# Mutating a minibinder against a phage tail assembly chaperone

Our target was a phage tail assembly chaperone from Pseudacidovorax.

Target sequence: MAKFRLKAAPTFDAAVKIPLPGGEVGEIVFTFRHRTKAELDAFMARLQTLTDPEAILEMASGWDLEEPFTIENVVVLLDNHYAAPRQVVDVYVSQLFQAKEKNSASSPLH

Starting binder: GKEKAIKELLKIFEEVEDEMDDDTREEMIELFEDFVEAAEDGDSVDSDKFRYGFVKLLMFFRFHGPEMQPELLEIYQNQ

Modelled complex:
């Protein structure tokens, strides 16, 4: 059980499930950037100025892949996995609003 | 407020529904229905549900659907 803090931690981890070729599902654990409501509003006002890889770098600061979390490697992810940006965004928004979601086996309460 | 937002969103959906494949359109419809349900609840305590529904729609159009995010952002900012 996590200790309650009045101000949320600057980041949180959440698993993102990404469909793989052949029908399997892969999983990446992202380190997401917490945003207050005001910070989220400011981010959304800028979204149309960002490419998809840039937006992902604004939502997260890391992942659990072997490759470093860089814009170049995020581009590789998006080029190889057409559903990745959608899945990342859906998890990020759900987690910021603390919405109930279907759990994977490795998705503890975050 | 919320009735105006619903009417403006319906106009946007009518303009773009033919531009989507069936799966994407179904997702949009589900998100819109969730948003309308939250808006019709009518309670001040539901402001976070209304906000969550709208943010999901805005992100949907930015990352999943037709390029209507600027129009949605304007509606959102006027709430």
């Amino acid at each position: 059980m996590a200790k309650f803090r009045l101000k949320a931690a600057p980041t949180f981890d959440a698993a993102v499930k990404i469909p793989l070729p052949g029908g399997e599902v892969g999983e990446i654990v992202f380190t997401f950037r917490h945003r207050t409501k005001a910070e989220l509003d400011a981010f959304m006002a800028r979204l149309q100025t960002l490419t998809d890889p840039e937006a992902i770098l604004e939502m997260a600061s890391g992942w659990d892949l072997e490759e470093p979390f860089t814009i170049e490697n995020v581009v590789v992810l998006l080029d190889n996995h057409y559903a990745a940006p959608r899945q990342v965004v859906d998890v990020y928004v759900s987690q910021l609003f603390q919405a109930k979601e279907k759990n994977s086996a490795s998705s503890p309460l975050h | 407020g919320k009735e105006k937002a619903i009417k403006e969103l319906l106009k946007i959906f009518e303009e773009v529904e033919d531009e989507m494949d069936d799966d994407t359109r179904e997702e949009m419809i589900e998100l819109f229905e969730d948003f309308v349900e939250a808006a019709e609840d009518g309670d001040s305590v539901d402001s976070d549900k209304f906000r969550y529904g709208f943010v999901k729609l805005l992100m949907f159009f930015r990352f999943h659907g037709p390029e209507m995010q600027p129009e949605l952002l304007e509606i959102y900012q006027n709430q």

Every structure and binding outcome here was predicted by computation, and nothing was measured.

## L58N + F63L

We began on the binder's helix 3, where L58 rested on target M44 and F63 on target L47, D52, A55 and V89. The prediction for this pair was reduced binding. N58 still met M44, but L63 reached only target D52 and P85. Either lost aromatic bulk or a polar amide against methionine could have been responsible.

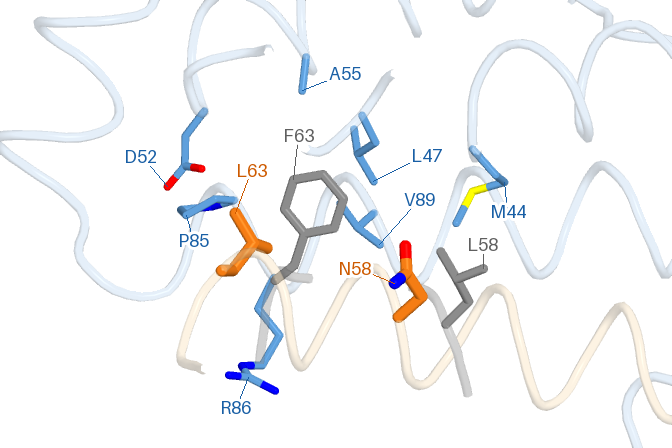
L58N and F63L near target M44, L47, D52 and V89, with old side chains gray, new ones orange and target residues blue. Each close-up shows one of several predicted models, with close polar atoms joined by dashes; only those that persist from model to model count as bonds in the text.

## Y52T + L73F

Binder Y52 lay across target V93, S94, F97 and A99, while L73, on helix 4, touched target A45. With both mutations applied, modelled binding fell. T52 kept only F97, and F73 shifted to target M44 and Q48. Threonine was probably too short to cover the tyrosine's patch.

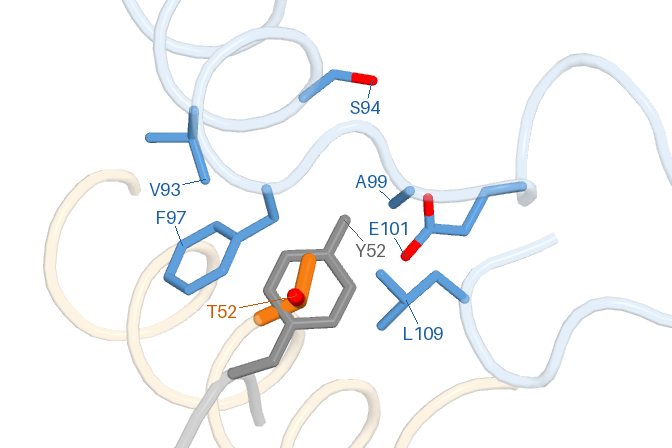
Y52T beside target V93, S94, F97 and A99.

## F63P + Q77M

This design changed F63, with its largely hydrophobic contacts, and Q77, which grazed target A45. Predicted affinity dropped far below that of the current lead, still the starting binder. No reliable bound arrangement emerged. Proline may have both removed the ring's packing and disrupted helix 3.

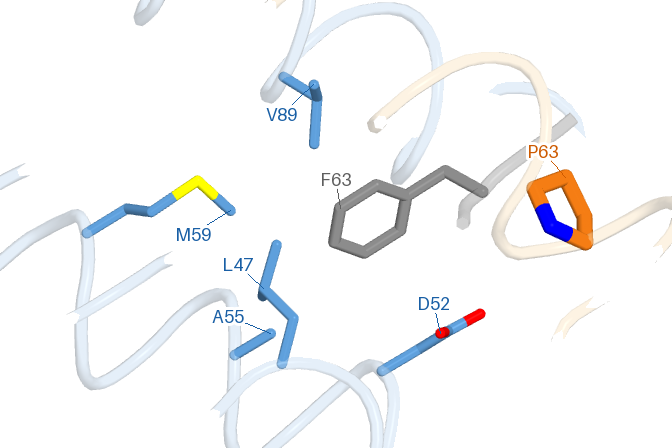
F63P laid onto the earlier design's pose, near target L47, D52, A55 and V89.

## F63M + Y76F

Here F63 changed along with Y76, which hydrogen-bonded to target D41 and leaned on D41 and M44. The computed verdict was much weaker binding. Again the complex could not be placed with confidence. Flexible methionine may have been a poor substitute for the ring, though the hydroxyl at 76 was gone too.

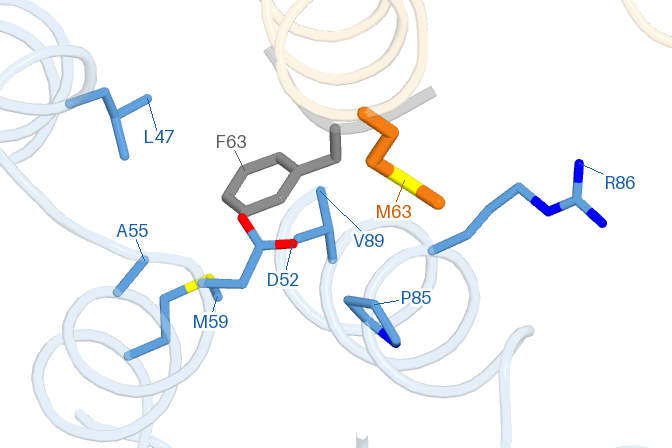
F63M laid onto the earlier design's pose, near target L47, D52, A55 and V89.

## D48P + Y76F

Binder D48 formed a salt bridge with target K37, and Y76 had its hydrogen bond to target D41. With both replaced, predicted binding was roughly maintained. P48 only brushed target F97, and F76 hardly reached D41. Neither polar link seemed essential, which cast suspicion on F63M in the previous design.

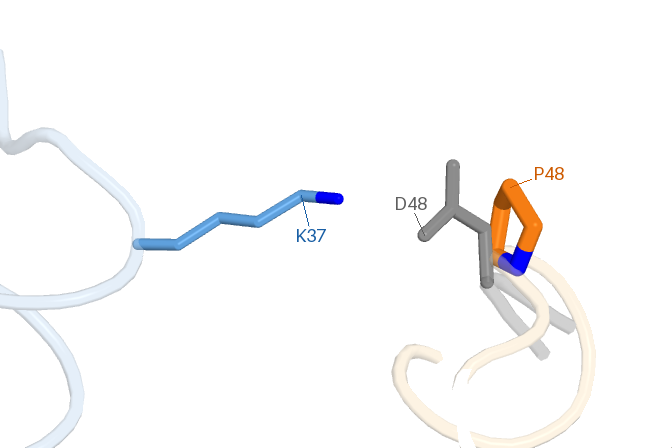
D48P near target K37.

## R51F + L73F

Binder R51 made a salt bridge to target D41, hydrogen-bonded to K37's backbone, and lay against K37 and F97. L73 sat on target A45. Modelled affinity stayed about level with the current lead. F51 now met target K37 and L40, and F73 met L47 and Q48, so new packing perhaps offset the lost polar bonds. Tolerance of F73 also pointed to Y52T as the earlier liability.

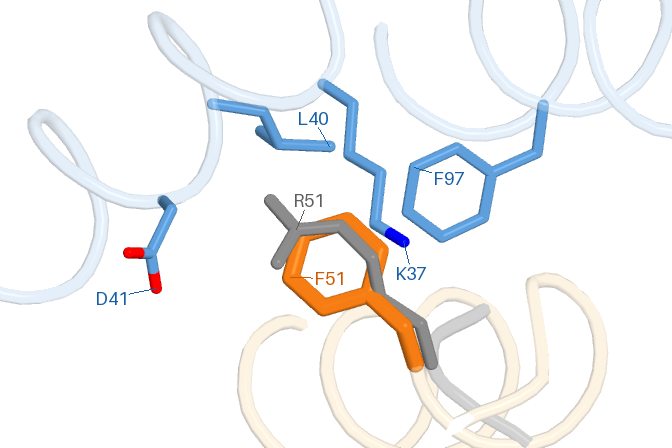
R51F among target K37, L40, D41 and F97.

## L58I + E67S

Binder L58 touched target M44, while E67, on helix 4, had no lasting target contact. The prediction was enhanced binding, and this became the current lead. I58 still touched M44 and S67 stayed clear of the target, so the contacts did not explain the gain.

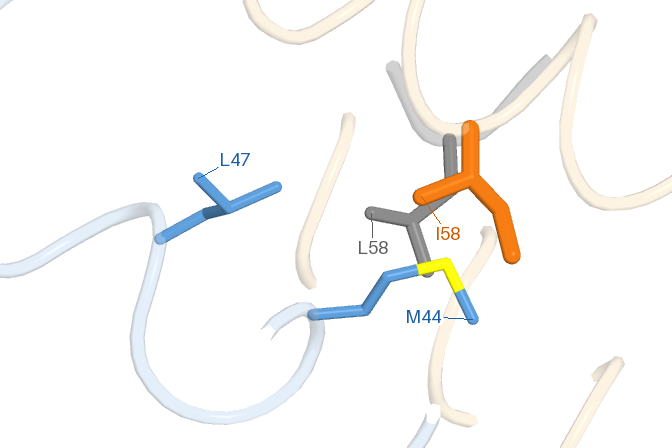
L58I near target M44 and L47.

## E27S + Y52W

On helix 2, binder E27 formed a salt bridge with target R86 but sat near the like-charged D90. Y52 covered the target patch from V93 to A99. After these mutations, computed binding fell sharply. S27 hydrogen-bonded to R86, while W52, like threonine before it, kept only F97. Tyrosine's shape may have mattered more than sheer size, though the lost salt bridge could also have contributed.

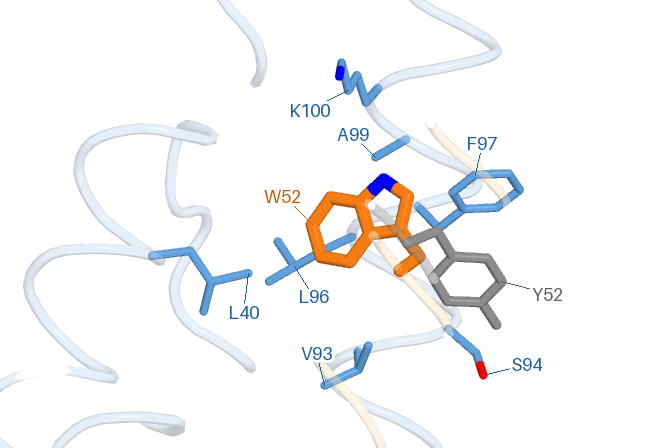
Y52W beside target V93, S94, F97 and A99.

## D48P + K56R

Next we had D48, the partner of target K37, and K56, which skimmed target V93. Predicted affinity improved over the current lead, and both mutations were carried forward. P48 made only glancing contact with target F97, as did R56 with V93. The salt bridge again looked dispensable, but the source of the gain was unclear.

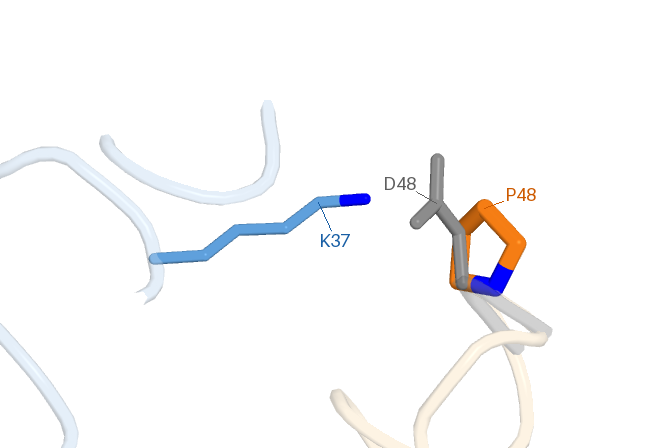
D48P near target K37.

## D41A + V55F

The binder's own D41, on helix 2, made no stable target contact, while V55 nestled against target M44, V93 and F97. The model called for far weaker binding. F55 added target L40, but binder M59 lost target M44 and F63 lost L47. The larger ring may have displaced its neighbours.

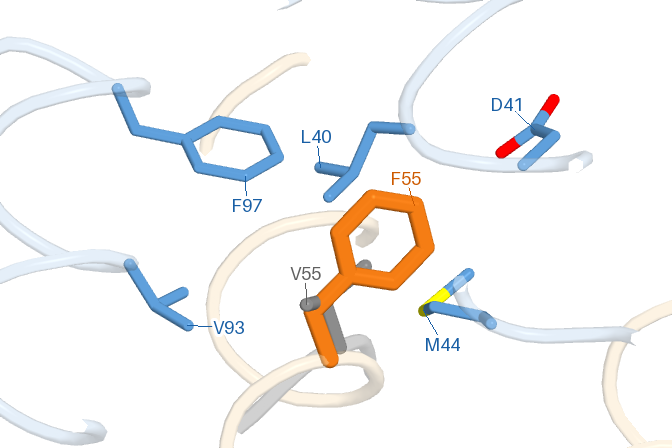
V55F among target L40, M44, V93 and F97.

## V55F + L73I

Binder V55 held that same site, and L73 now touched both target M44 and A45. With this pair applied, predicted binding was greatly reduced. F55 gained L40 but lost V93, I73 scarcely met its partners, and binder H64 lost a hydrogen bond to target R86. Crowding was again plausible.

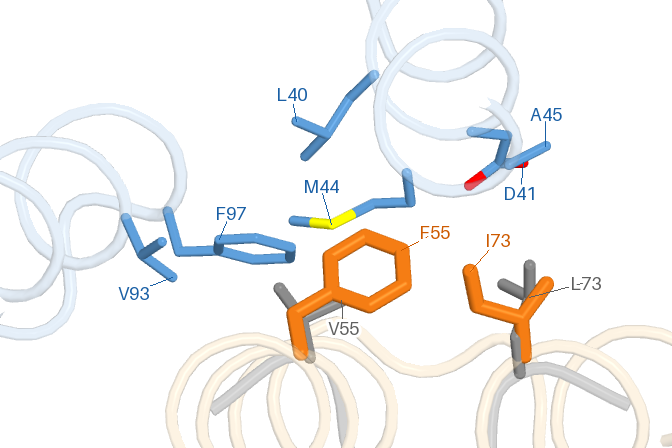
V55F and L73I near target L40, M44, A45 and F97.

## V55F + P70S

This time V55 changed with P70, a helix 4 residue resting on target Q48. Computed affinity ended far below the current lead. S70 hydrogen-bonded to Q48, but F55 again traded V93 for L40, and binder Q69 lost its bond to target M44's backbone. The ring seemed to unsettle nearby contacts.

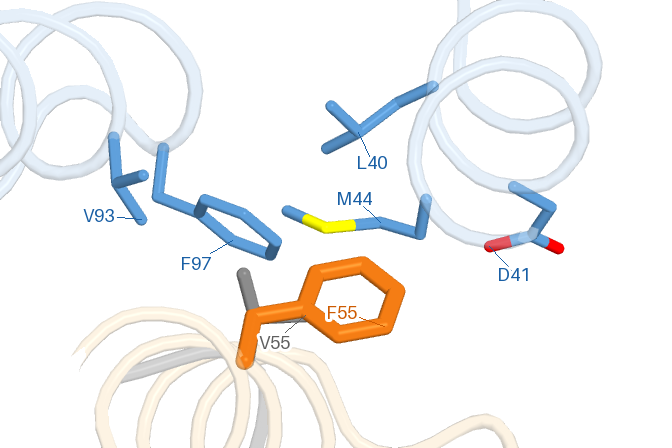
V55F among target L40, M44, V93 and F97.

## K4R + V55F

Binder K4, on helix 1, had no persistent target contact, leaving V55 as the only interface position changed. The prediction was a large loss of binding. F55 met target L40, M44 and F97, while binder Y76 lost its packing on target D41 and M44. F55 was the likely cause, apparently too bulky in these surroundings.

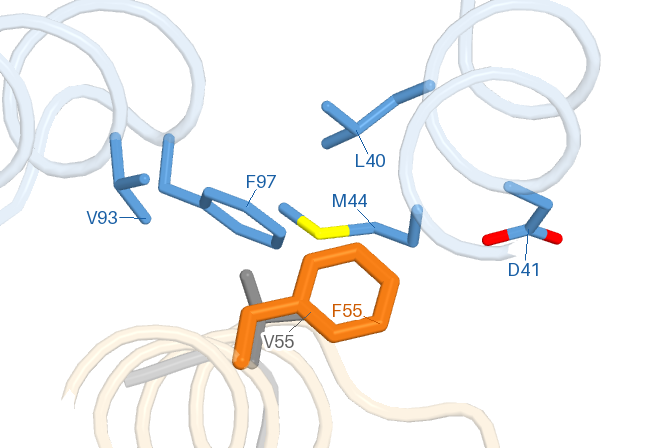
V55F among target L40, M44, V93 and F97.

## E33A + R62L

Binder E33, on helix 2, did not engage the target steadily. R62 hydrogen-bonded to the backbones of target L47 and L50, lay against L47, and formed a salt bridge with D52. With both mutated, modelled binding dropped steeply. No dependable complex emerged, probably because leucine could supply neither the charge nor the side-chain hydrogen bonds.

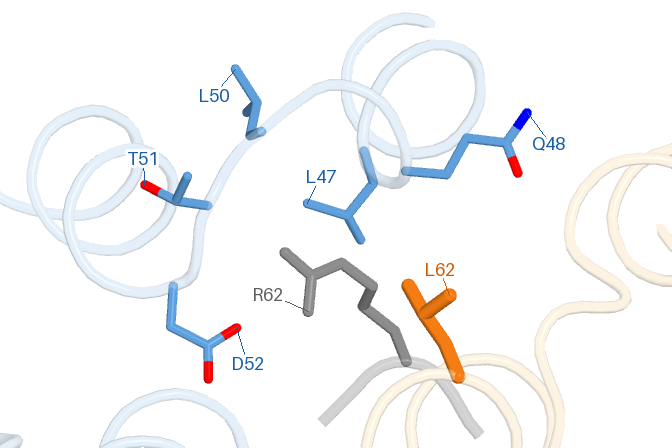
R62L laid onto the earlier design's pose, near target L47, L50 and D52.

## V55F + M59I + L73I

Alongside V55 and L73, this design changed binder M59, which contacted target M44, L47, V89 and V93. Predicted affinity rose above the current lead, and all three mutations were kept. F55 covered target L40, D41, M44, V93 and F97. I59 gave up L47, I73 touched A45, and F63 moved from L47 and D52 toward P85 and R86.

Remember that V55F + L73I had fared far worse, so M59I made the difference. One helical turn from the ring, the shorter isoleucine plausibly made room for it.

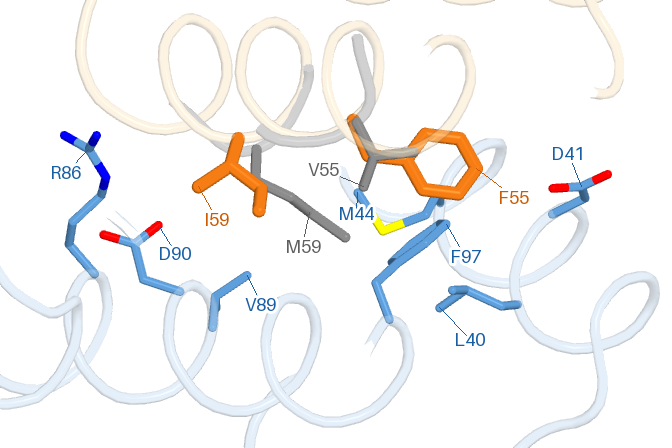
V55F and M59I near target L40, M44, V89 and F97.

## K7R + Q69L

Binder K7, on helix 1, lacked a regular target partner, while Q69 now rested on target Q48. The computed result was stronger binding, giving us a new current lead. L69 stayed on Q48, I73 joined it, and I59 added target R86 and D90. Leucine may have suited the nonpolar stretch of Q48's side chain, though K7R's share was not separated.

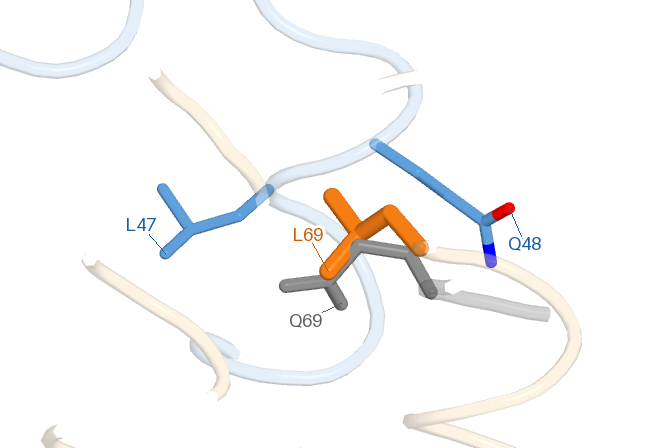
Q69L near target L47 and Q48.

## P48A + P70S

Binder P48 had by now settled against target F97, and P70 against target Q48. With both replaced, predicted binding decreased. A48 and S70 made only faint contact with those partners, and I59 lost R86 and D90. The prolines may have provided both packing and rigidity.

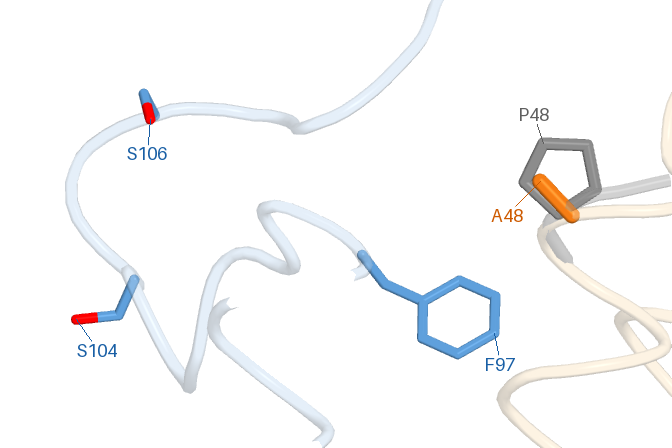
P48A near target F97.

## What this target wants

The best design came from the K7R + Q69L step, with predicted binding far better than the start's and a confidently modelled interface. It carried K7R, D48P, V55F, K56R, L58I, M59I, E67S, Q69L and L73I.

Final binder: GKEKAIRELLKIFEEVEDEMDDDTREEMIELFEDFVEAAEDGDSVDSPKFRYGFFRLIIFFRFHGPSMLPELIEIYQNQ

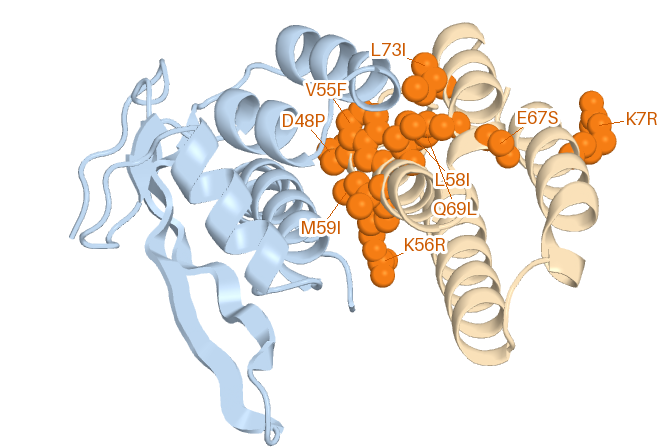
The final complex, with the target pale blue, the binder pale orange and side chains that differ from the start as orange spheres.

The predictions favor a hydrophobic face on binder helix 3, laid over target L40, M44, V89, V93 and F97. They favor tyrosine at binder position 52, phenylalanine at 63, isoleucine at 58, and phenylalanine at 55 when paired with isoleucine at 59. Around that core, they favor arginine at 62 for target D52 and the nearby backbone, with E27 and H64 retained opposite target R86. Nonpolar L69, P70 and I73 suit target Q48 and A45, and P48 suits target F97. The polar bonds from binder positions 48, 51 and 76 appear negotiable.

The predictions argue against F55 beside binder M59, against replacing Y52 or F63, and against a nonpolar residue at 62. Because these mutations came in combinations, most single-position preferences remain inferences.